# Editing a nanobody against a cupin domain protein

The target is a cupin domain-containing protein from Bacillota.

Target sequence: MIAKKEARSYVYVIKGVRRKTLAVGDKGLMSQFLLEEGAVLPLHSHPHEQIGYLQSGEIVLVIGEEEHLLQAGDSWAIPADMPHAARAVKDSAALEVFMPVRQDYLD

Starting nanobody, numbered sequentially along its chain: QVQLQESGGGLVQAGGSLTLSCAVSGLTFDTYAFGWFRQAPGKEREFVAAISVLATLIYYTDSVKGRFTISRDNAKNTVFLQMNSLKPEDTAVYYCAALGGSFSRRSMNPDKYDYWGQGTQVTVSS

This is the structural model for those sequences.
């Protein structure tokens, strides 16, 4: 299934963080996250595995008991129910694939 | 030039308290994790405490848990070590160290740290 860039609008997750769901399949969905410099996505977890890719910018990512400074081109895999958090060092854009489909992202 | 400058050391009686400070310049402070290490005469440098970039991961060596608190103030580019209930065994030179990249329990290893201060002496008398 094809999702054109105009198919959905960005929604706010929290101050300084927006998301837009892109492609949706039977077993997963892809969303794009836009983070303003200094924005904090607080520690949270969910039952979906999450695989991400940093398209641009620079972020600090906490996964479980590890913390990583990531640059554009870096990627990550966050197991289901693993606590994670992030802060944008610069304006950043990330792609995130959630498996299984994250129903609350279907707008 | 990266500089880490420790201060606040000195002579204190057992049971007393000291606050160590580490002023950091020459790096982007809020992208670095920090650690405190100590070295007593004739011993290897040992891990004391570490704090991650987001301050969501904090580790202490067992002998200082409940007595020492590491903290950071990004507005002041300063790392702190609050030392309470001091014991003669805490006598050492205390070093501040900075770590870029990844932070985990492996960051208790001094070999992971990129930059080091010159140290400040803490002496605890009985």
């Amino acid at each position: 299934m094809i999702a054109k860039k105009e198919a959905r609008s960005y929604v706010y997750v929290i101050k300084g963080v927006r998301r837009k769901t892109l492609a949706v399949g039977d077993k997963g969905l892809m969303s794009q996250f836009l983070l303003e410099e200094g924005a904090v996505l607080p520690l949270h977890s969910h039952p979906h595995e999450q695989i991400g890719y940093l398209q641009s910018g620079e972020i600090v990512l906490v996964i479980g008991e590890e913390e990583h400074l990531l640059q554009a081109g870096d990627s990550w895999a966050i197991p289901a129910d693993m606590p994670h958090a992030a802060r944008a060092v610069k304006d950043s854009a990330a792609l995130e694939v959630f498996m299984p489909v994250r129903q609350d992202y279907l707008d | 030039q990266v500089q880490l400058q420790e201060s606040g050391g000195g002579l204190v009686q057992a049971g007393g308290s000291l606050t160590l400070s580490c002023a950091v310049s020459g790096l982007t402070f809020d992208t670095y994790a920090f650690g405190w290490f100590r070295q007593a005469p004739g011993k290897e440098r040992e891990f004391v405490a570490a704090i991650s970039v987001l301050a969501t991961l904090i580790y202490y060596t067992d002998s200082v848990k409940g007595r020492f608190t590491i903290s950071r103030d990004n507005a002041k580019n300063t790392v702190f070590l609050q030392m309470n209930s001091l014991k003669p065994e805490d006598t050492a030179v205390y070093y501040c160290a900075a770590l870029g990249g990844s932070f985990s329990r492996r960051s208790m290893n001094p070999d992971k740290y990129d930059y080091w201060g010159q140290g400040t002496q803490v002496t605890v008398s009985s």

All structures and binding effects described here were computed, and none was measured in a laboratory.

Trial 1. With Leu54→Gly in the binder's CDR2, predicted binding was much weaker. Leucine had rested against the target's Val60, Val62 and Arg87, while its backbone hydrogen-bonded to the target's Glu67. The glycine variant could not be placed reliably, suggesting that this hydrophobic side chain helped anchor the loop.

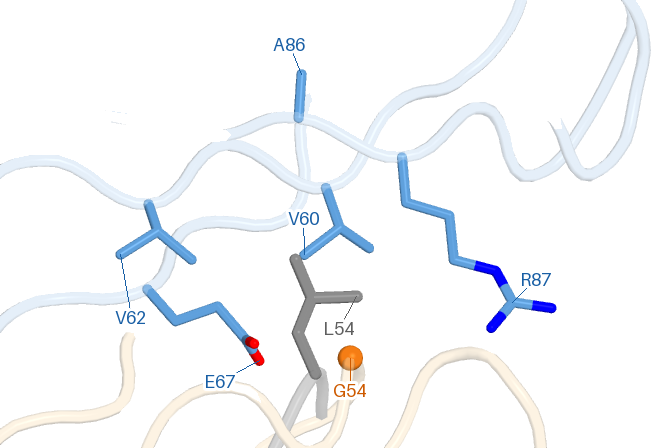
Leu54→Gly beside target Val60, Val62, Glu67, Ala86 and Arg87, with the old side chain gray, the new residue orange and the target's residues blue. The close-ups each come from a single predicted structure, whose polar contacts are dashed; the discussion ignores those that don't recur across predictions.

Trial 2. Ser104→Gly, in CDR3, lowered predicted affinity. Serine had lain against the target's Glu66, whereas glycine only grazed the neighboring Glu65. Glycine also frees the backbone, which may have made the loop harder to hold in shape. The starting design remained the running best.

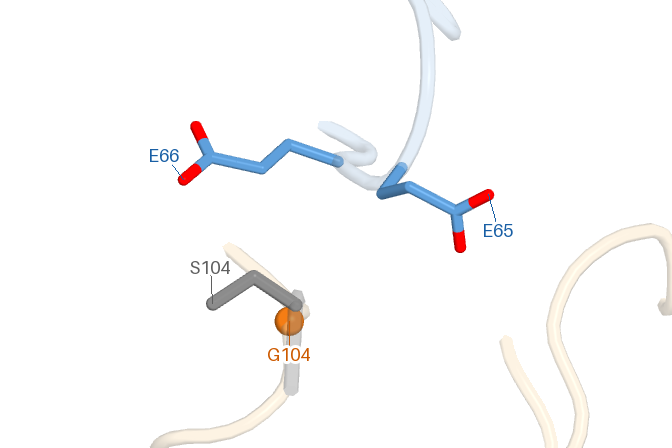
Ser104→Gly near target Glu65 and Glu66.

Trial 3. Thr56→Ile, in CDR2, made predicted binding much stronger, and this design became the running best. Threonine had only brushed the target's Val62 and Glu67, but isoleucine settled against its Leu43 and Val62. Replacing a hydroxyl with hydrocarbon probably suited this greasy patch. The binder's Leu54 also gained contact with target Ala86, while its Ser104 eased away from target Glu66.

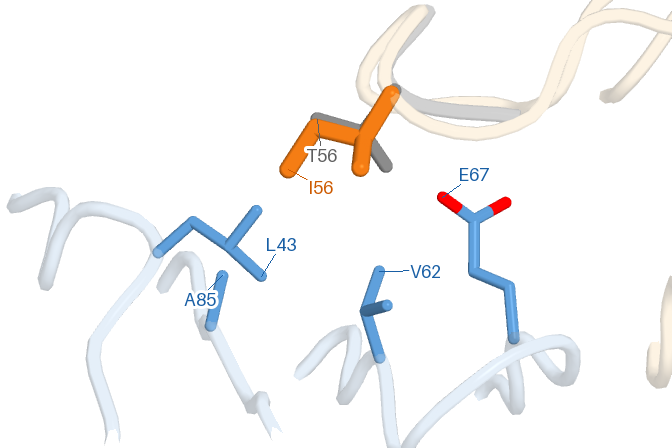
Thr56→Ile among target Leu43, Val62, Glu67 and Ala85.

Trial 4. Together, Ser52→Gly and Val53→Pro in CDR2 were predicted to be very damaging. Glycine lost serine's hydrogen bond to the target's Glu67. Proline kept valine's contacts with target Val60 and Glu67, but it has no backbone NH to donate, and the backbone bond at this position switched from Glu67 to target Arg87. The binder's Gly101 also lost its backbone bond to target Leu69. A loosened hold on Glu67 is a plausible cause, though neither edit could be blamed individually.

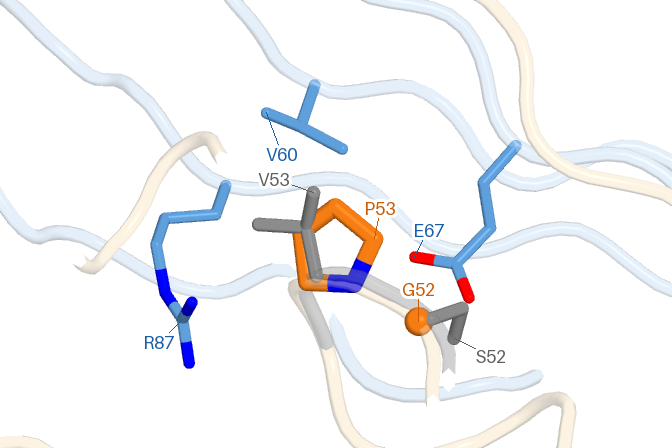
Ser52→Gly and Val53→Pro with target Val60, Glu67 and Arg87.

Trial 5. Pairing Leu57→His in CDR2 with Phe103→Tyr in CDR3 gave far lower predicted affinity. Leucine had stretched across the target's Val62, Glu65, Glu66 and Glu67, and phenylalanine had bonded backbone to backbone with that same Glu67. Both replacements were more polar, but no dependable model of the complex emerged, and this trial could not separate their effects.

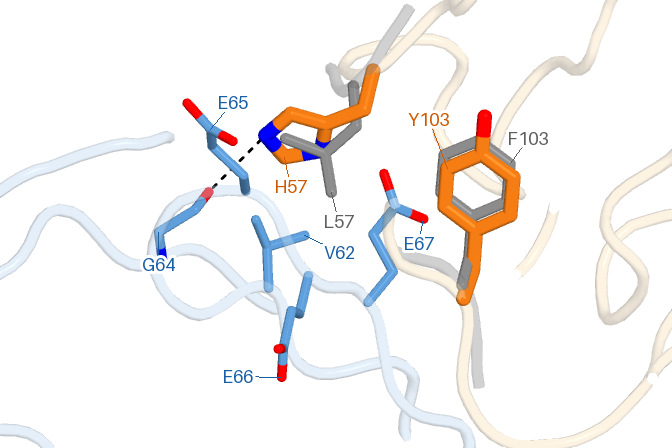
Leu57→His and Phe103→Tyr near target Val62, Gly64, Glu65, Glu66 and Glu67.

Trial 6. Leu54→Glu was expected to hurt. Glutamate kept the contacts with target Val60, Val62 and Arg87 and the backbone bond to target Glu67. It even formed a salt bridge with Arg87, as did the binder's Asp30. However, it lost target Ala86, and the binder's Ile56 lost target Leu43. The new charge pairs apparently could not repay poorer packing and the cost of a carboxylate beside valines.

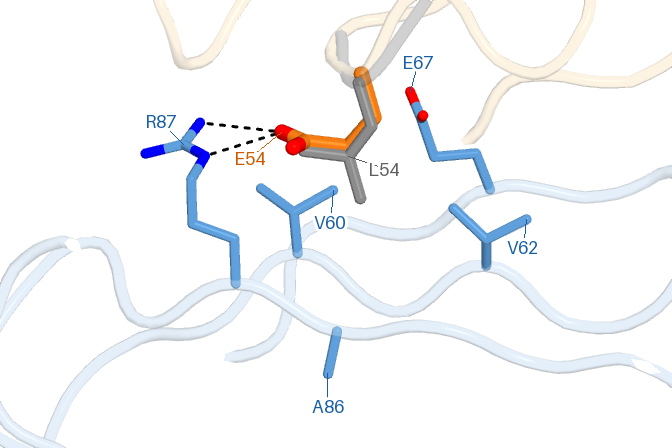
Leu54→Glu among target Val60, Val62, Glu67, Ala86 and Arg87.

Trial 7. Predicted binding was far weaker after Ser52→Tyr. The small serine had sat against the target's Glu67 and hydrogen-bonded to it, while the tyrosine variant found no convincing binding position. Tyrosine also carries a hydroxyl, but at the end of a large ring that probably did not fit here.

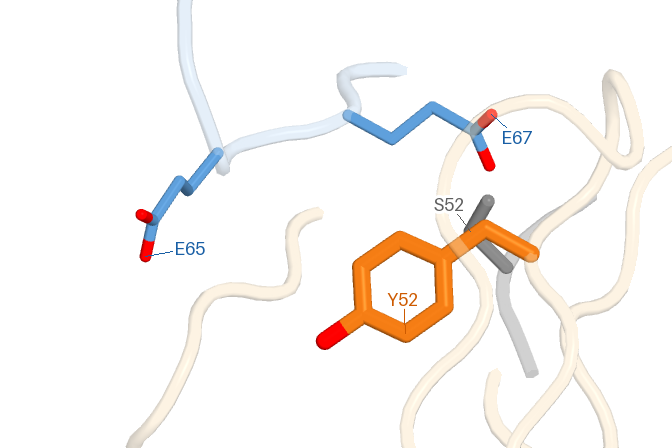
Ser52→Tyr beside target Glu65 and Glu67.

Trial 8. The CDR3 edits Phe103→Asn and Ser104→Asn sharply lowered predicted affinity. Phenylalanine had supplied a backbone bond to the target's Glu67, and serine had only skimmed its Glu65 and Glu66. The variant's placement was uncertain. Asparagine could in principle make the same backbone bond, so the old contacts did not explain the result, although a change in loop shape might.

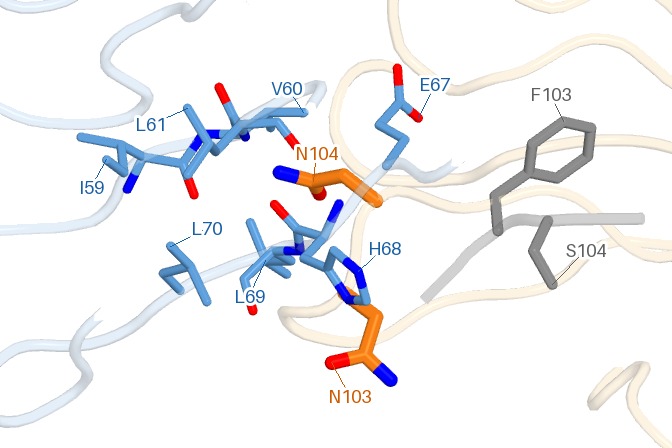
Phe103→Asn and Ser104→Asn, laid onto the earlier design's pose, with target Ile59, Val60, Leu61 and Glu67 through Leu70.

Trial 9. On its own, Leu57→His was predicted to be highly damaging. Leucine had covered target Val62 and Glu65 through Glu67, and with histidine the complex again could not be modelled reliably. A flat, polar ring seemed a poor substitute, even beside acidic residues. This edit was enough to cause a loss like that in trial 5, leaving the effect of Phe103→Tyr unknown.

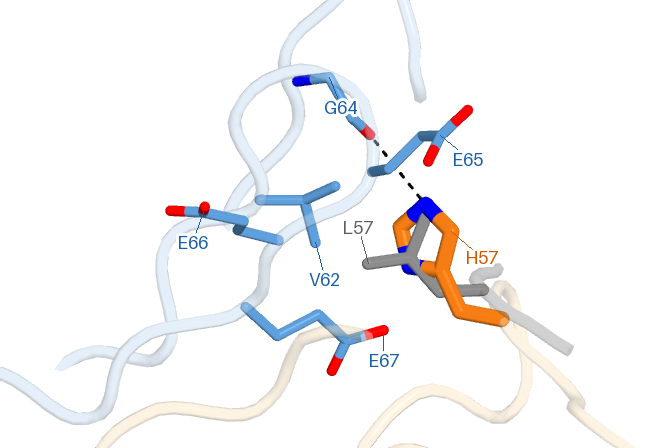
Leu57→His near target Val62, Gly64, Glu65, Glu66 and Glu67.

Trial 10. Leu54→Gly, now made with Ile56 present, left predicted binding much weaker than that of the running best. Leucine's contacts with target Val60, Val62, Ala86 and Arg87 gave way to an unresolved binding mode. The binder's nearby isoleucine evidently could not stand in for it.

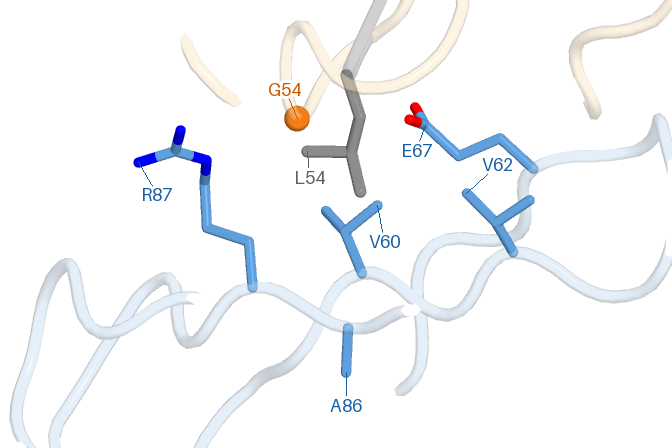
Leu54→Gly with target Val60, Val62, Glu67, Ala86 and Arg87.

Trial 11. Ser104→Ile was expected to hurt binding. Isoleucine leaned on the target's Glu66, where serine had made only glancing contact with Glu65 and Glu66, so closer contact brought no benefit. Since glycine had also fared worse, a small polar side chain may best suit this spot beside acidic residues.

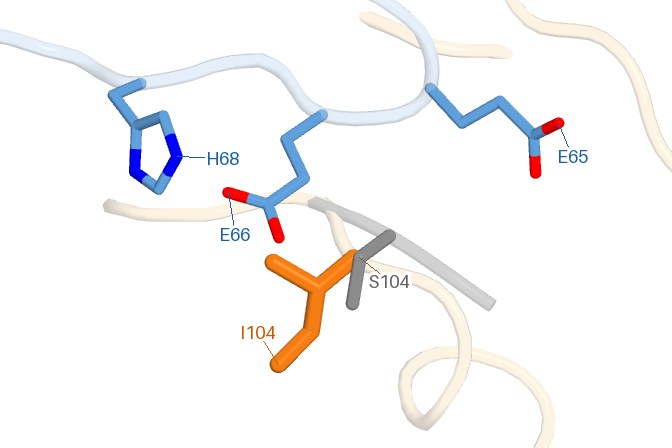
Ser104→Ile near target Glu65, Glu66 and His68.

Trial 12. Combining Asp30→Trp in CDR1 with Ser52→His in CDR2 made predicted affinity far lower. Aspartate had bonded through its backbone to the target's Arg87, and serine had hydrogen-bonded to the target's Glu67. No trustworthy arrangement was found for the variant. Crowding at binder position 52 would agree with the tyrosine result, but the tryptophan could also have contributed.

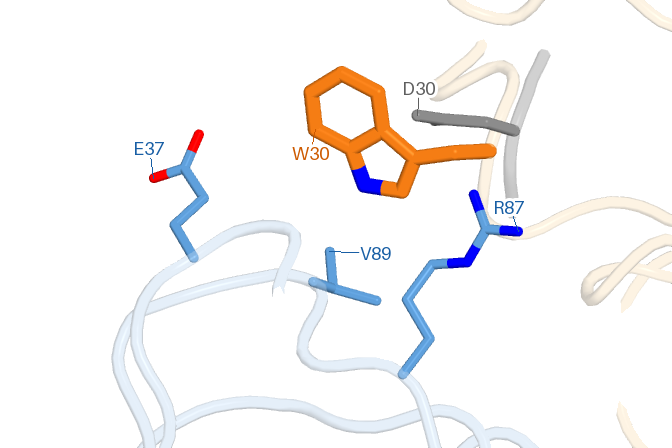
Asp30→Trp near target Glu37, Arg87 and Val89.

Trial 13. Ser102→Thr, in CDR3, was predicted to be tolerated, with essentially no change. Threonine retained the hydroxyl and, like serine, touched and hydrogen-bonded to the target's His68. The backbone bond between binder Gly101 and target Leu69 disappeared without evident cost. With no clear gain, the running best kept its serine.

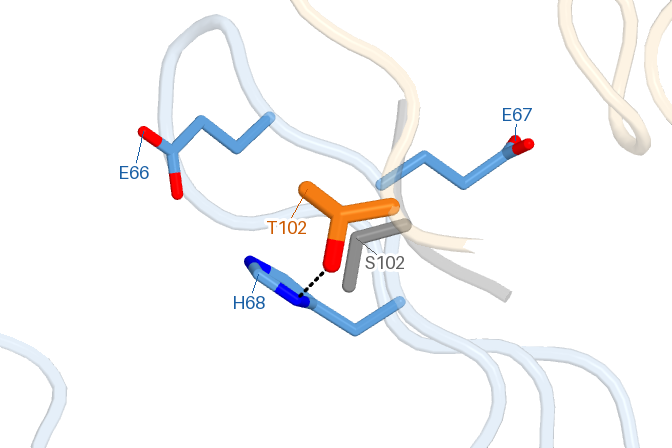
Ser102→Thr beside target Glu66, Glu67 and His68.

Trial 14. Predicted affinity was lower with Leu54→Ile. Isoleucine reached the same target residues, Val60, Val62, Ala86 and Arg87, and kept the backbone bond to target Glu67. Elsewhere, binder Ile56 lost target Val62, and binder Gly101 lost its bond to target Leu69. Branching closer to the backbone may have disturbed the neighboring packing, which suggests that shape mattered as well as hydrophobicity.

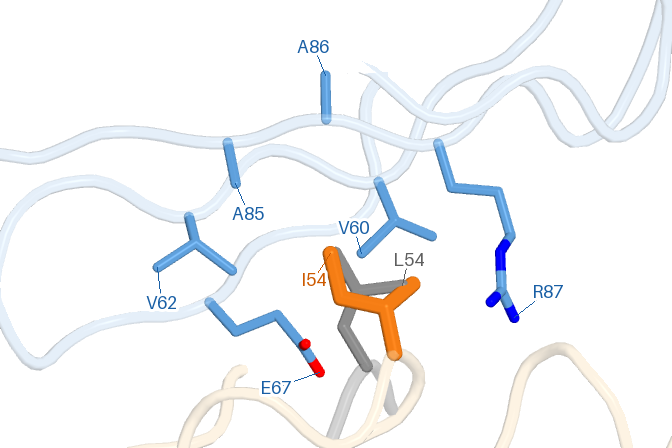
Leu54→Ile among target Val60, Val62, Glu67, Ala85, Ala86 and Arg87.

Trial 15. Ser102→Met left predicted binding about the same and was not carried forward. Methionine lay against the target's His68 without serine's hydrogen bond, and the bond from binder Gly101 to target Leu69 was again absent. The hydroxyl therefore looked dispensable, perhaps because the longer side chain's packing compensated.

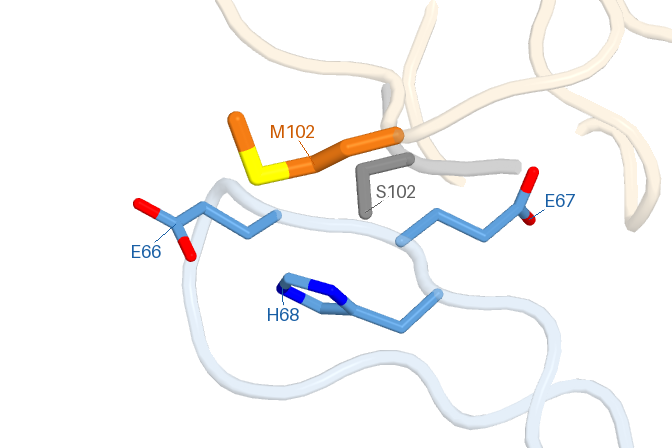
Ser102→Met beside target Glu66, Glu67 and His68.

Trial 16. Val53→Glu was expected to hurt severely. Valine had nestled against the target's Val60 and Glu67, with a backbone bond to the latter, and the glutamate variant could not be positioned with any certainty. A negative charge between a hydrophobic residue and another carboxylate was probably both poorly solvated and repelled.

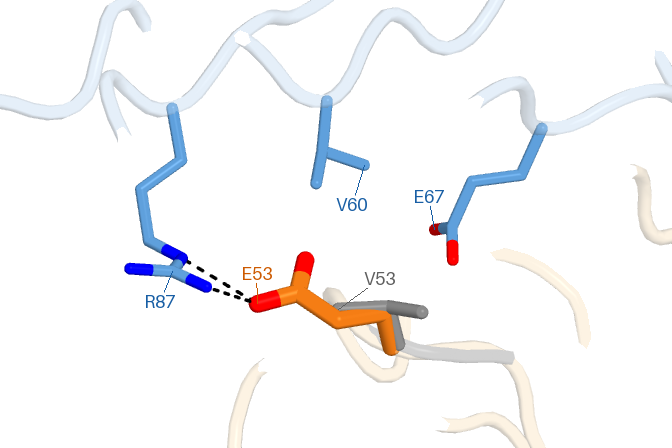
Val53→Glu with target Val60, Glu67 and Arg87.

Trial 17. With Leu54→Phe and Phe103→Leu together, predicted binding was far weaker. Leucine had fitted against target Val60, Val62, Ala86 and Arg87, and both original residues had made backbone bonds to target Glu67. The variant yielded no credible complex. An oversized ring would fit the sensitivity of binder position 54, but the CDR3 edit may have shared the blame.

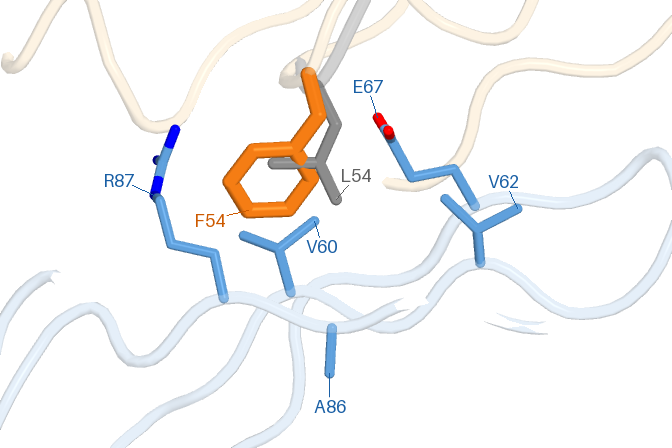
Leu54→Phe, laid onto the earlier design's pose, with target Val60, Val62, Glu67, Ala86 and Arg87.

Trial 18. The CDR2 pair Val53→Ala and Tyr59→Trp was predicted to be advantageous, and both edits joined Ile56 in the new running best. Alanine gave up valine's packing against target Val60 and Glu67 but preserved the backbone bond to Glu67. Tryptophan lost tyrosine's hydrogen bond to the backbone of target Glu65 and only brushed that residue. These lost contacts did not explain the gain, and neither edit was tested alone.

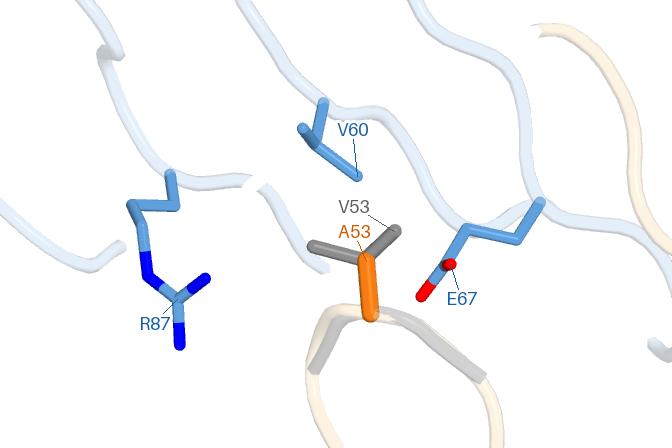
Val53→Ala with target Val60, Glu67 and Arg87.

Trial 19. Gly101→Leu and Arg105→Val, both in CDR3, gave much lower predicted affinity. Leucine made only faint contact with the target's Leu69, where glycine had formed a backbone bond. Valine lost arginine's salt bridge to the target's Glu65 and made no lasting contact. The Leu69 bond had been lost before at little cost, so the missing salt bridge or a distorted loop seemed likelier causes, though the edits were not separated.

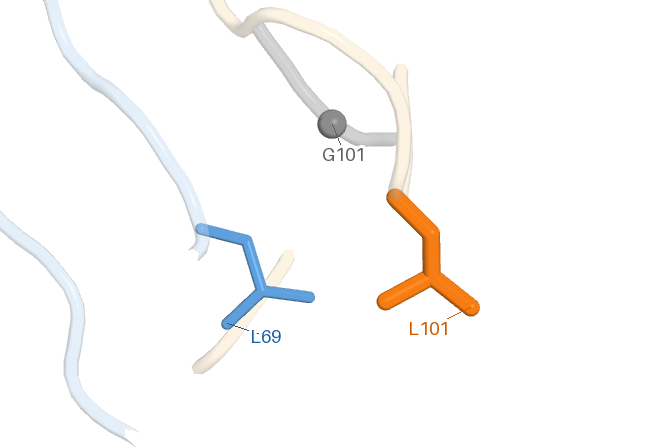
Gly101→Leu beside target Leu69.

The best design overall came from trial 18 and carried Val53→Ala, Thr56→Ile and Tyr59→Trp. Its interface was modelled with confidence, and its predicted binding was much stronger than the starting nanobody's.

Final sequence: QVQLQESGGGLVQAGGSLTLSCAVSGLTFDTYAFGWFRQAPGKEREFVAAISALAILIWYTDSVKGRFTISRDNAKNTVFLQMNSLKPEDTAVYYCAALGGSFSRRSMNPDKYDYWGQGTQVTVSS

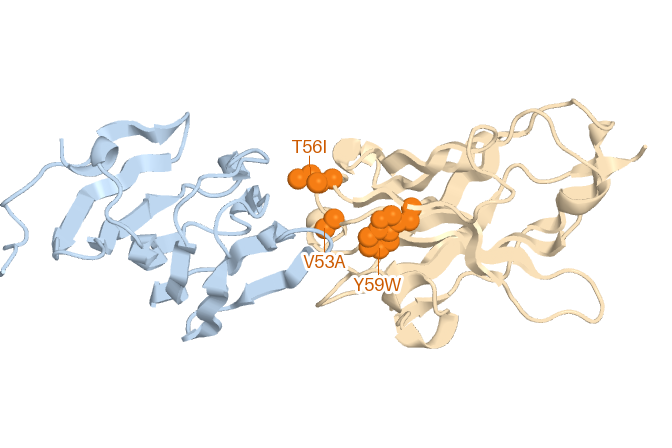
The whole final complex, with the target pale blue, the binder pale orange and the side chains that differ from the start as orange spheres.

For this target, the predictions favor aliphatic CDR2 side chains over the patch formed by its Leu43, Val60, Val62, Ala85 and Ala86. Binder Leu54 outperformed every replacement tried, Ile56 gave the only gain traceable to a single edit, and leucine was strongly preferred to histidine at position 57.

They also favor keeping the hydrogen bonds around target Glu67, made by the binder's small Ser52 and the backbones of its residues 53, 54 and 103. Binder position 53 appeared to suit a small nonpolar residue, and position 104 did best with serine. In the final model, binder Arg105 paired with target Glu65, Gly101 bonded to target Leu69, and CDR1's Asp30 and Thr31 met target Arg87, Leu69 and Val89, although none of these binder residues was tested alone. Binder position 102, against target His68, accepted serine, threonine or methionine.

The predictions argue against bulk at binder position 52, negative charge at 53 or 54, and glycine at 54 or 104. They also caution against choosing an edit just because it adds a contact, since even new salt bridges came with weaker predicted binding when the hydrophobic packing suffered.